A phenylalanine in a surface loop stands out at this site, an aromatic ring flanked by charged residues and lying near a short stretch of helix. It belongs to the target, a COG4315 family predicted lipoprotein from Actinomycetes, or possibly one domain of it.

Target sequence: MATSKLGKVIVDAKGMTVYYFTPDTAGSGKSACSGKCLTAWPAVVPSATVPTATGVSAKLGAITRDDGTKQATVDGRPVYTFAFDKAPGDVTGQGDKGVWWVISPDGAQIGG

Starting binder, a 73-residue helical minibinder: SNEEEARMDRLIENLMKQLIALRKEPKSKEAKALFEELKKMVRNDDYTAKQKVEAHAEIKRKLAKLRELIRNQ

Predicted starting complex, target first:
Amino acid sequence: MATSKLGKVIVDAKGMTVYYFTPDTAGSGKSACSGKCLTAWPAVVPSATVPTATGVSAKLGAITRDDGTKQATVDGRPVYTFAFDKAPGDVTGQGDKGVWWVISPDGAQIGG
Amino acid sequence: SNEEEARMDRLIENLMKQLIALRKEPKSKEAKALFEELKKMVRNDDYTAKQKVEAHAEIKRKLAKLRELIRNQ
Repeated sequence: MATSKLGKVIVDAKGMTVYYFTPDTAGSGKSACSGKCLTAWPAVVPSATVPTATGVSAKLGAITRDDGTKQATVDGRPVYTFAFDKAPGDVTGQGDKGVWWVISPDGAQIGG
Repeated sequence: SNEEEARMDRLIENLMKQLIALRKEPKSKEAKALFEELKKMVRNDDYTAKQKVEAHAEIKRKLAKLRELIRNQ
């Protein structure tokens, strides 16, 4: 995890902020974000290395998307980065359209 | 038509990709404001079919203006 204006948040391997998408159903094995949605909100690629695994108590996993590619999950929910976040520490996707929210190290959605 | 609307969606998505790919940051107040406006325009999911045609033209024009402002800073 990393510290942001919103507190400690889960980040990807490059330190970029990771988000939930509220239309996704935890544990469904499916992502509701495809096409243009993925262009703005790239799926996080699963990694054996978690950049903030220390202090992260949420359950990390993966799904296989309909096109065969893999996407990381946090507590069974698919996770994404935001294409307009340009640097580690950016949280500019927070609250976007009321359905995009950053994640605390324990897997809790922050906001919404 | 549904085919024209799908084409407009793809064209706007390509403009969003171009905006995401900008390597130089806007520095002037005008360039920063235009960048923020463009982010809102490319991410808007509420366009009607007619509005998509108009939005595509406007996003294209404003992106060209943003590139010029960035080139001149």

All structures here are computer models, and every effect on binding is predicted from them rather than measured.

At the start, the binder's first helix lies against the target's Lys36, Thr39, Ala83 and Phe84. Its second helix and the following loop reach Lys36, Phe82, Phe84, Asp96 and Lys97. Each design makes one change to the incumbent, the best design so far, and is compared with it.

## Design 1: position 58

What does E58A do in the binder's third helix?

Prediction: The calculation rates it about level with the incumbent. Neither Glu58 nor alanine keeps in touch with the target, so removing the charge disturbs no contact. The starting design stays.

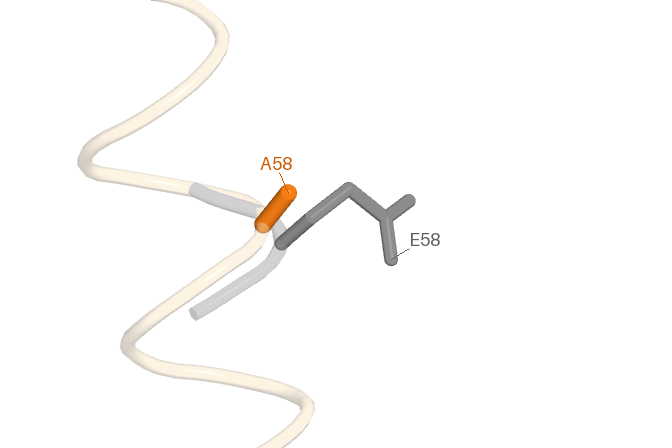
E58A, with no target residue near enough to draw; close-ups show the old side chain in gray, the new in orange and target residues in blue. Here and below, any dashes link polar atoms that lie close in one sampled model; only those that persist from model to model count as bonds in the text.

## Design 2: position 14

How does N14Q fare in the first helix?

Prediction: It makes little difference in silico. Glutamine extends the amide side chain by a carbon but, like Asn14, finds no lasting partner on the target. The change is not kept.

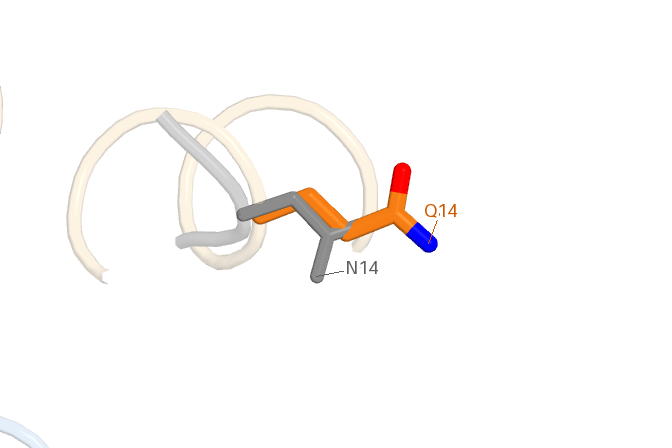
N14Q, with no target residue close enough to show.

## Design 3: position 16

What follows from M16R, also in the first helix?

Prediction: The calculation strongly disfavors it, and it is dropped. The binder's Met16 rests against the target's Lys36, Thr39 and Phe84. With arginine, the model cannot place the binder reliably, so no new contacts can be described. A polar, charged group plausibly fits poorly among these largely nonpolar contacts, especially beside a lysine.

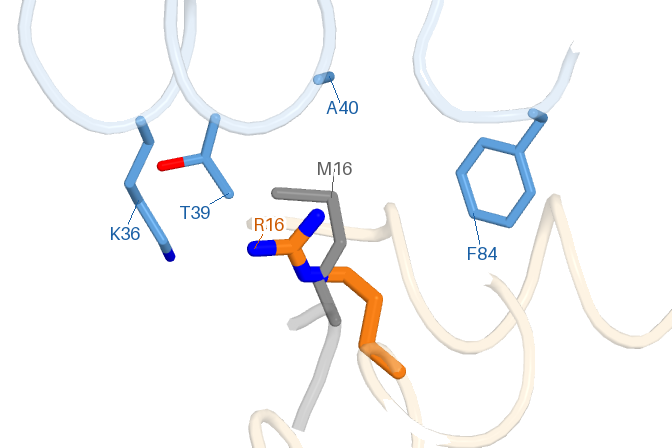
M16R with target residues Lys36, Thr39, Ala40 and Phe84.

## Design 4: position 35

Does F35H, in the second helix, alter the picture?

Prediction: It performs about as well as the incumbent in silico. The binder's Phe35 only grazes the target's Phe84, and the smaller, more polar histidine has no persistent contact. So marginal a touch appears to matter little. Phe35 stays.

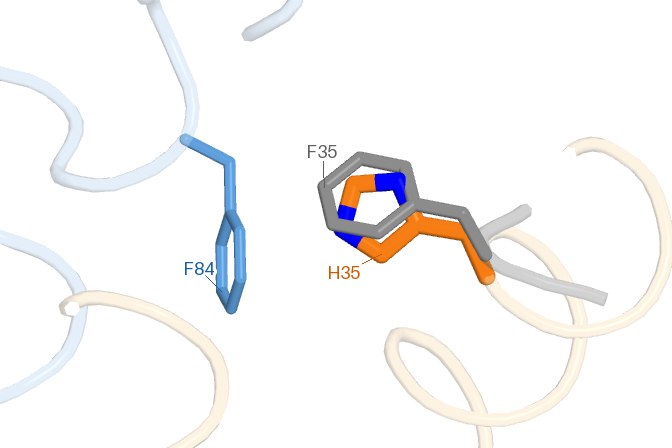
F35H beside the target's Phe84.

## Design 5: position 39

What about K39I, one turn further along?

Prediction: This design underperforms in silico and is set aside. Both the binder's Lys39 and its replacement lean on the target's Phe84, so the contacts do not explain the drop. Lysine's long, flexible carbon chain may follow the ring better than a branched side chain does.

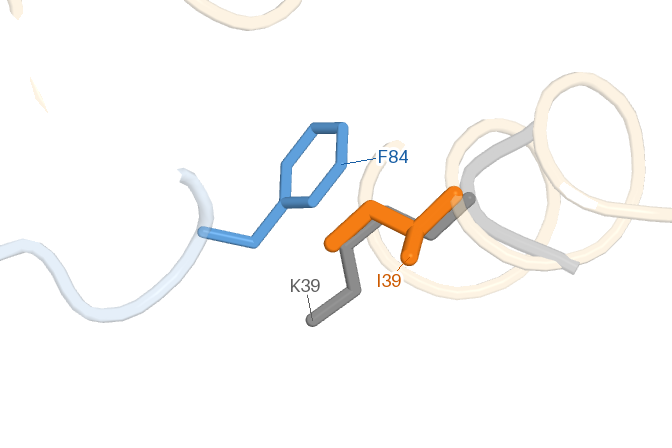
K39I beside the target's Phe84.

## Design 6: position 38

What comes of L38I, a swap of isomers in the second helix?

Prediction: The calculation favors it, and it becomes the incumbent. Neither side chain has a sustained contact with the target, but the binder's Glu25 gains a salt bridge to the target's Lys86. Moving the branch point may subtly alter how the binder's helices sit together, though the cause is uncertain.

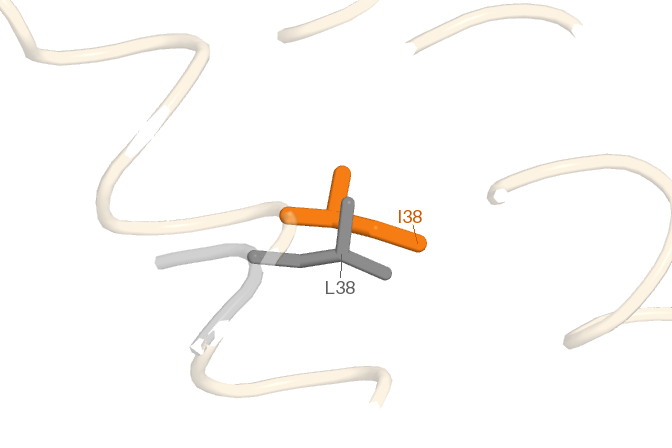
L38I, with no target residue within drawing range.

## Design 7: position 44

How does N44T compare, in the loop after the second helix?

Prediction: The calculation has no real preference, so Asn44 remains. Both residues make a backbone hydrogen bond with the target's Lys36, the kind of contact that can survive a side-chain swap. The bridge from the binder's Glu25 to Lys86 disappears at no evident cost, which suggests it is not the whole reason for the gain from L38I.

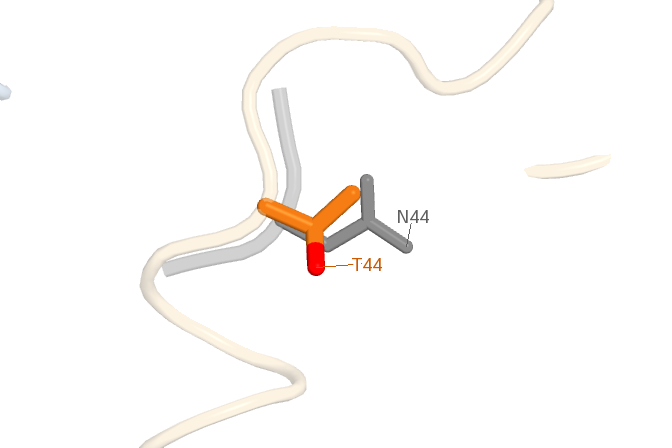
N44T, shown without target residues because none is close enough.

## Design 8: position 43

What happens with R43W at the end of the second helix?

Prediction: It underperforms by a wide margin in silico and is discarded. The binder's Arg43 lies against the target's Phe82 and Phe84, forms a salt bridge with Asp96 and makes a backbone hydrogen bond with Lys97, whose positive charge is near its own.

Tryptophan keeps the backbone bond and hydrogen-bonds to Asp96, but leaves both phenylalanines for Lys36, Cys37, Ala40, Trp41 and Lys97. The binder's Met16 also loses Phe84, and Glu25 loses its bridge. The rigid double ring probably cannot follow the path of a flexible chain, and its new contacts do not compensate.

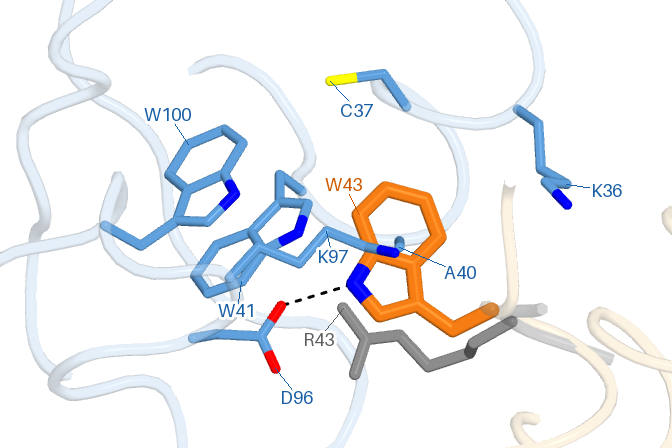
R43W with target residues Lys36, Cys37, Ala40, Trp41, Asp96, Lys97 and Trp100.

## Design 9: position 45

Where does D45R, a charge reversal in the neighboring loop, leave the binder?

Prediction: It is heavily disfavored by the calculation. The binder's Asp45 forms salt bridges with the target's Lys36 and Lys97, whereas the arginine design yields no trustworthy binding arrangement. Replacing attraction with repulsion beside these lysines is the likely cause. Asp45 stays.

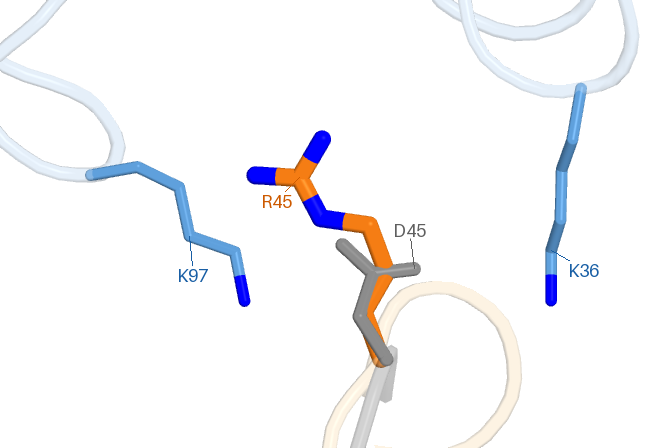
D45R with the target's Lys36 and Lys97.

## Design 10: position 13

And E13R, a charge reversal in the first helix?

Prediction: The incumbent outperforms it in silico and stays. The binder's Glu13 nestles against the target's Lys36 and Thr39 and hydrogen-bonds to the threonine. Arginine retains a hydrogen bond to Thr39, but its packing shifts to Gly35 and Lys36. The weaker fit around Thr39, or a positive charge beside Lys36, could account for the decline.

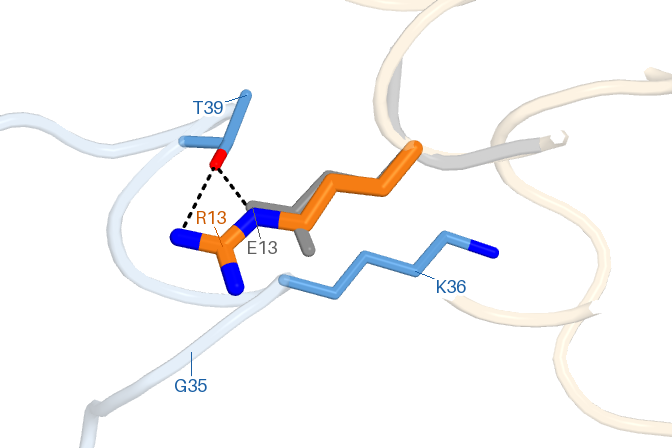
E13R with target residues Gly35, Lys36 and Thr39.

## Design 11: position 20

What is the effect of I20V, which removes one carbon in the first helix?

Prediction: The calculation disfavors the change. The binder's Ile20 spans the target's Thr39, Ala83 and Phe84. Valine no longer reaches Thr39, and the binder's Met16 loses touch with Phe84. Isoleucine's extra length seems to help fill the space between the target's helix and loop, and it is retained.

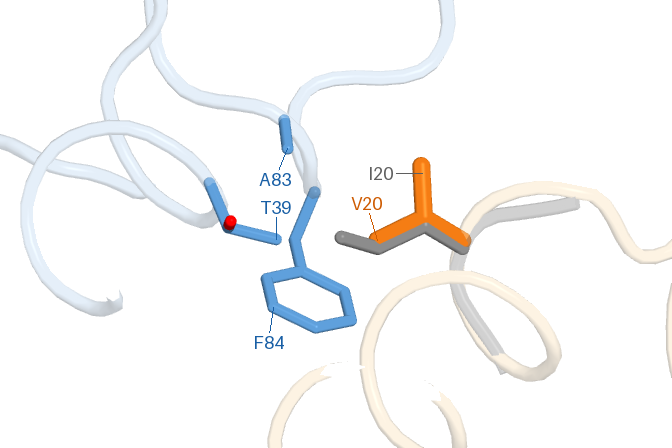
I20V with target residues Thr39, Ala83 and Phe84.

## Design 12: position 43

How does R43M fare at the end of the second helix?

Prediction: It outperforms the incumbent in silico and takes its place. Methionine keeps arginine's contacts with the target's Phe82 and Phe84 and the backbone bond with Lys97, and it adds Trp41. The Asp96 salt bridge goes, but so does the like charge near Lys97. Elsewhere in the binder, Lys39 gains Phe82 while Met16 loses Phe84.

A flexible, neutral chain appears to suit this aromatic cluster well enough to outweigh a salt bridge. Given the tryptophan result, shape seems to matter as well as hydrophobicity.

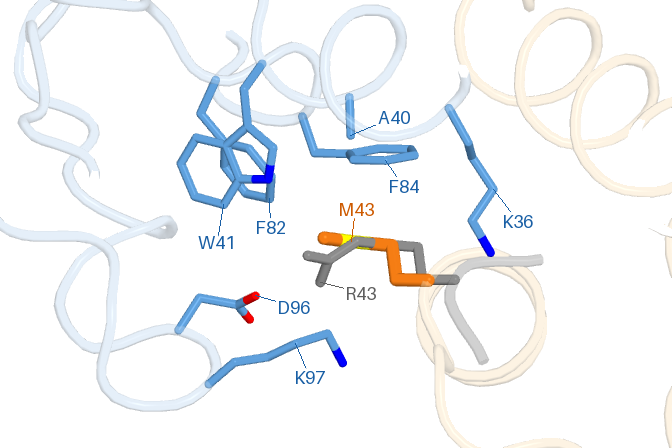
R43M with target residues Lys36, Ala40, Trp41, Phe82, Phe84, Asp96 and Lys97.

## Design 13: position 43

What does M43K do at the same spot?

Prediction: Lysine is disfavored by the calculation, so Met43 stays. It restores the salt bridge to the target's Asp96 and preserves the backbone bond with Lys97, but of the aromatic residues it touches only Phe84. Lysine is flexible too, yet its charged tip may draw it away from Trp41 and Phe82.

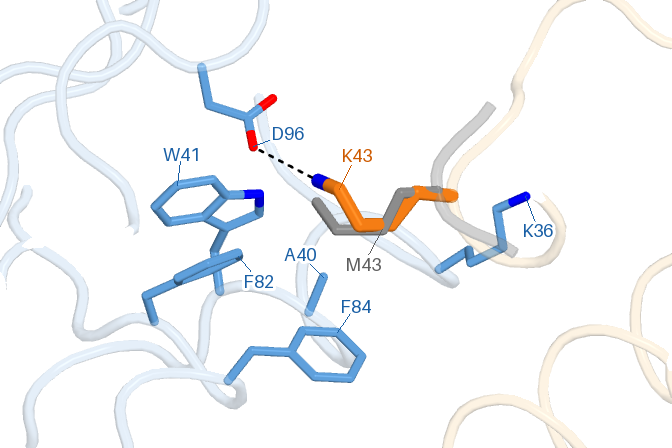
M43K with target residues Lys36, Ala40, Trp41, Phe82, Phe84 and Asp96.

## Design 14: position 25

Does E25L matter, in the loop between the first two helices?

Prediction: The two designs come out roughly even in silico. In this incumbent the binder's Glu25 simply rests against the target's Lys86, and leucine does likewise. The negative charge seems dispensable, but the change brings no gain and is not kept.

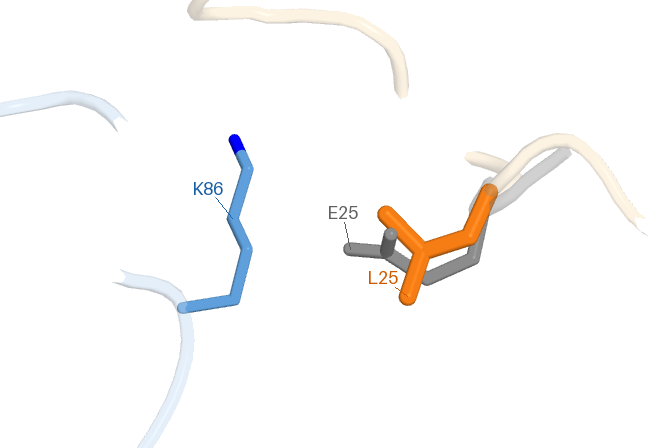
E25L beside the target's Lys86.

## Design 15: position 32

What results from K32M, early in the second helix?

Prediction: This design is favored by the calculation and becomes the incumbent. Neither residue engages the target consistently. However, the binder's Arg23 gains a hydrogen bond to the backbone of the target's Ala83, and the binder's Lys24 replaces Glu25 against Lys86. Methionine may help settle the nearby loop, an indirect effect that the contacts cannot confirm.

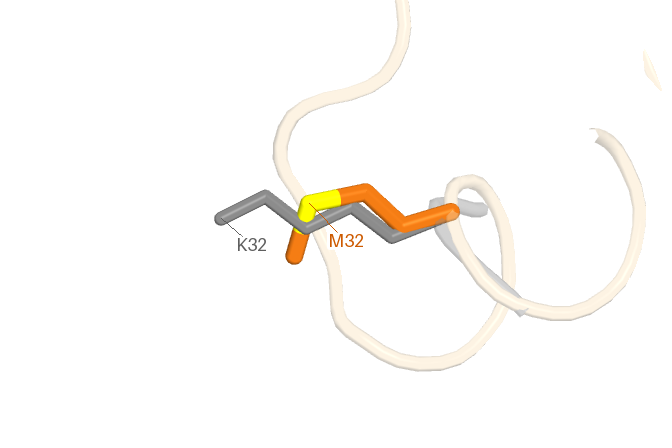
K32M, with no target residue near enough to appear.

## Design 16: position 16

How does M16H compare in the first helix?

Prediction: It underperforms severely in silico and is dropped. The binder's Met16 now sits against the target's Lys36, Thr39 and Ala40. Histidine keeps Thr39 and Ala40 but trades Lys36 for Phe84. The binder's Lys24 also loses Lys86, and Met43 loses Trp41. Taken with arginine, this suggests that the position prefers a pliable nonpolar chain to a polar group, whether ring or chain.

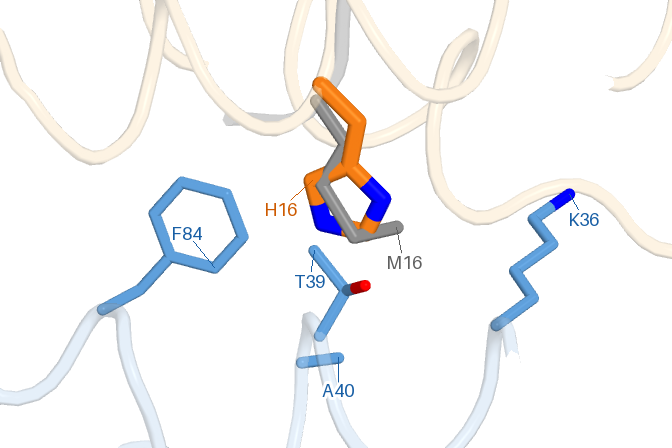
M16H with target residues Lys36, Thr39, Ala40 and Phe84.

## Design 17: position 67

What about R67K in the third helix?

Prediction: The calculation sees essentially no change. The positive charge is conserved, and neither side chain makes a stable contact with the target. Arg67 stays.

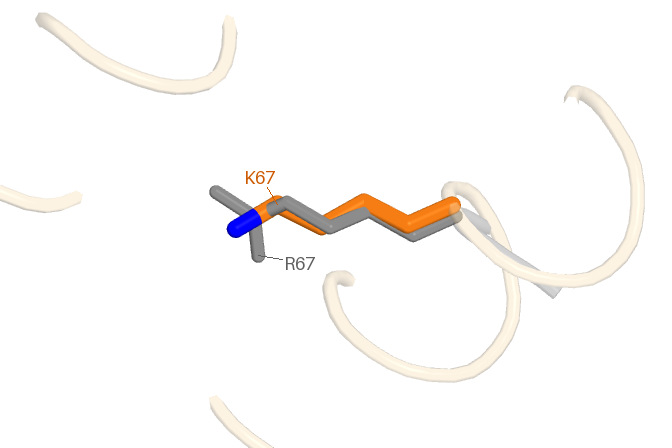
R67K, with no target residue close enough to include.

## Design 18: position 45

What does D45R do in this loop now that the incumbent carries Met43 and Met32?

Prediction: It is again strongly disfavored by the calculation and is not kept. The salt bridges from Asp45 to the target's Lys36 and Lys97 vanish, and arginine merely brushes Cys37. The binder also loses Arg23's bond to Ala83, Lys24's contact with Lys86 and Met43's backbone bond with Lys97. Repulsion here probably unsettles the wider interface.

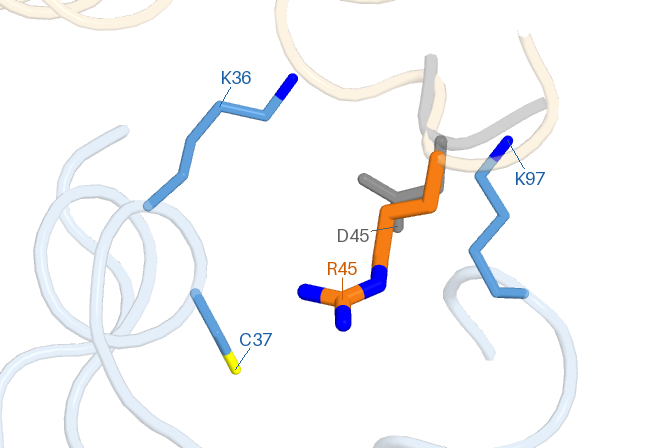
D45R with target residues Lys36, Cys37 and Lys97.

## What the predictions favor

The best design overall is design 15, carrying L38I+R43M+K32M. It far outperforms the starting binder in silico, and its modelled interface is predicted with confidence.

Final sequence: SNEEEARMDRLIENLMKQLIALRKEPKSKEAMALFEEIKKMVMNDDYTAKQKVEAHAEIKRKLAKLRELIRNQ

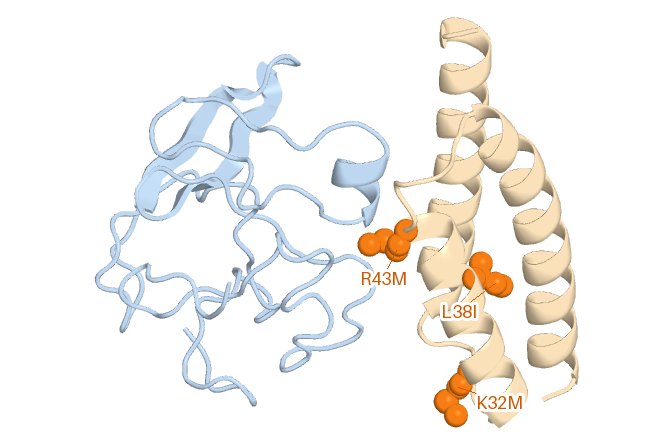
The final complex, with the target in pale blue, the binder in pale orange and side chains that differ from the start as orange spheres.

The predictions favor close nonpolar packing from the target's Thr39 and Ala40 across to Trp41, Phe82 and Phe84. On the binder, that means flexible methionines at 16 and 43, the full length of isoleucine at 20 and lysine's long chain at 39. Leu19 and Phe35 also border Phe84.

They also favor acidic side chains near the target's lysines: Asp45 pairs with Lys36 and Lys97, while Glu13 lies against Lys36 and hydrogen-bonds to Thr39. Backbone bonds from binder positions 42 to 44 and Arg23's bond to Ala83 complete the main contacts. Ile38 and Met32 appear to help indirectly, whereas the changes tried at 14, 25, 35, 44, 58 and 67 matter little.

The calculation argues against arginine at 13 or 45, polar replacements at 16, a shorter chain at 20 and isoleucine at 39. At 43, it favors a slender, neutral side chain over a bulky ring or a positive charge, even when that charge can pair with the target's Asp96.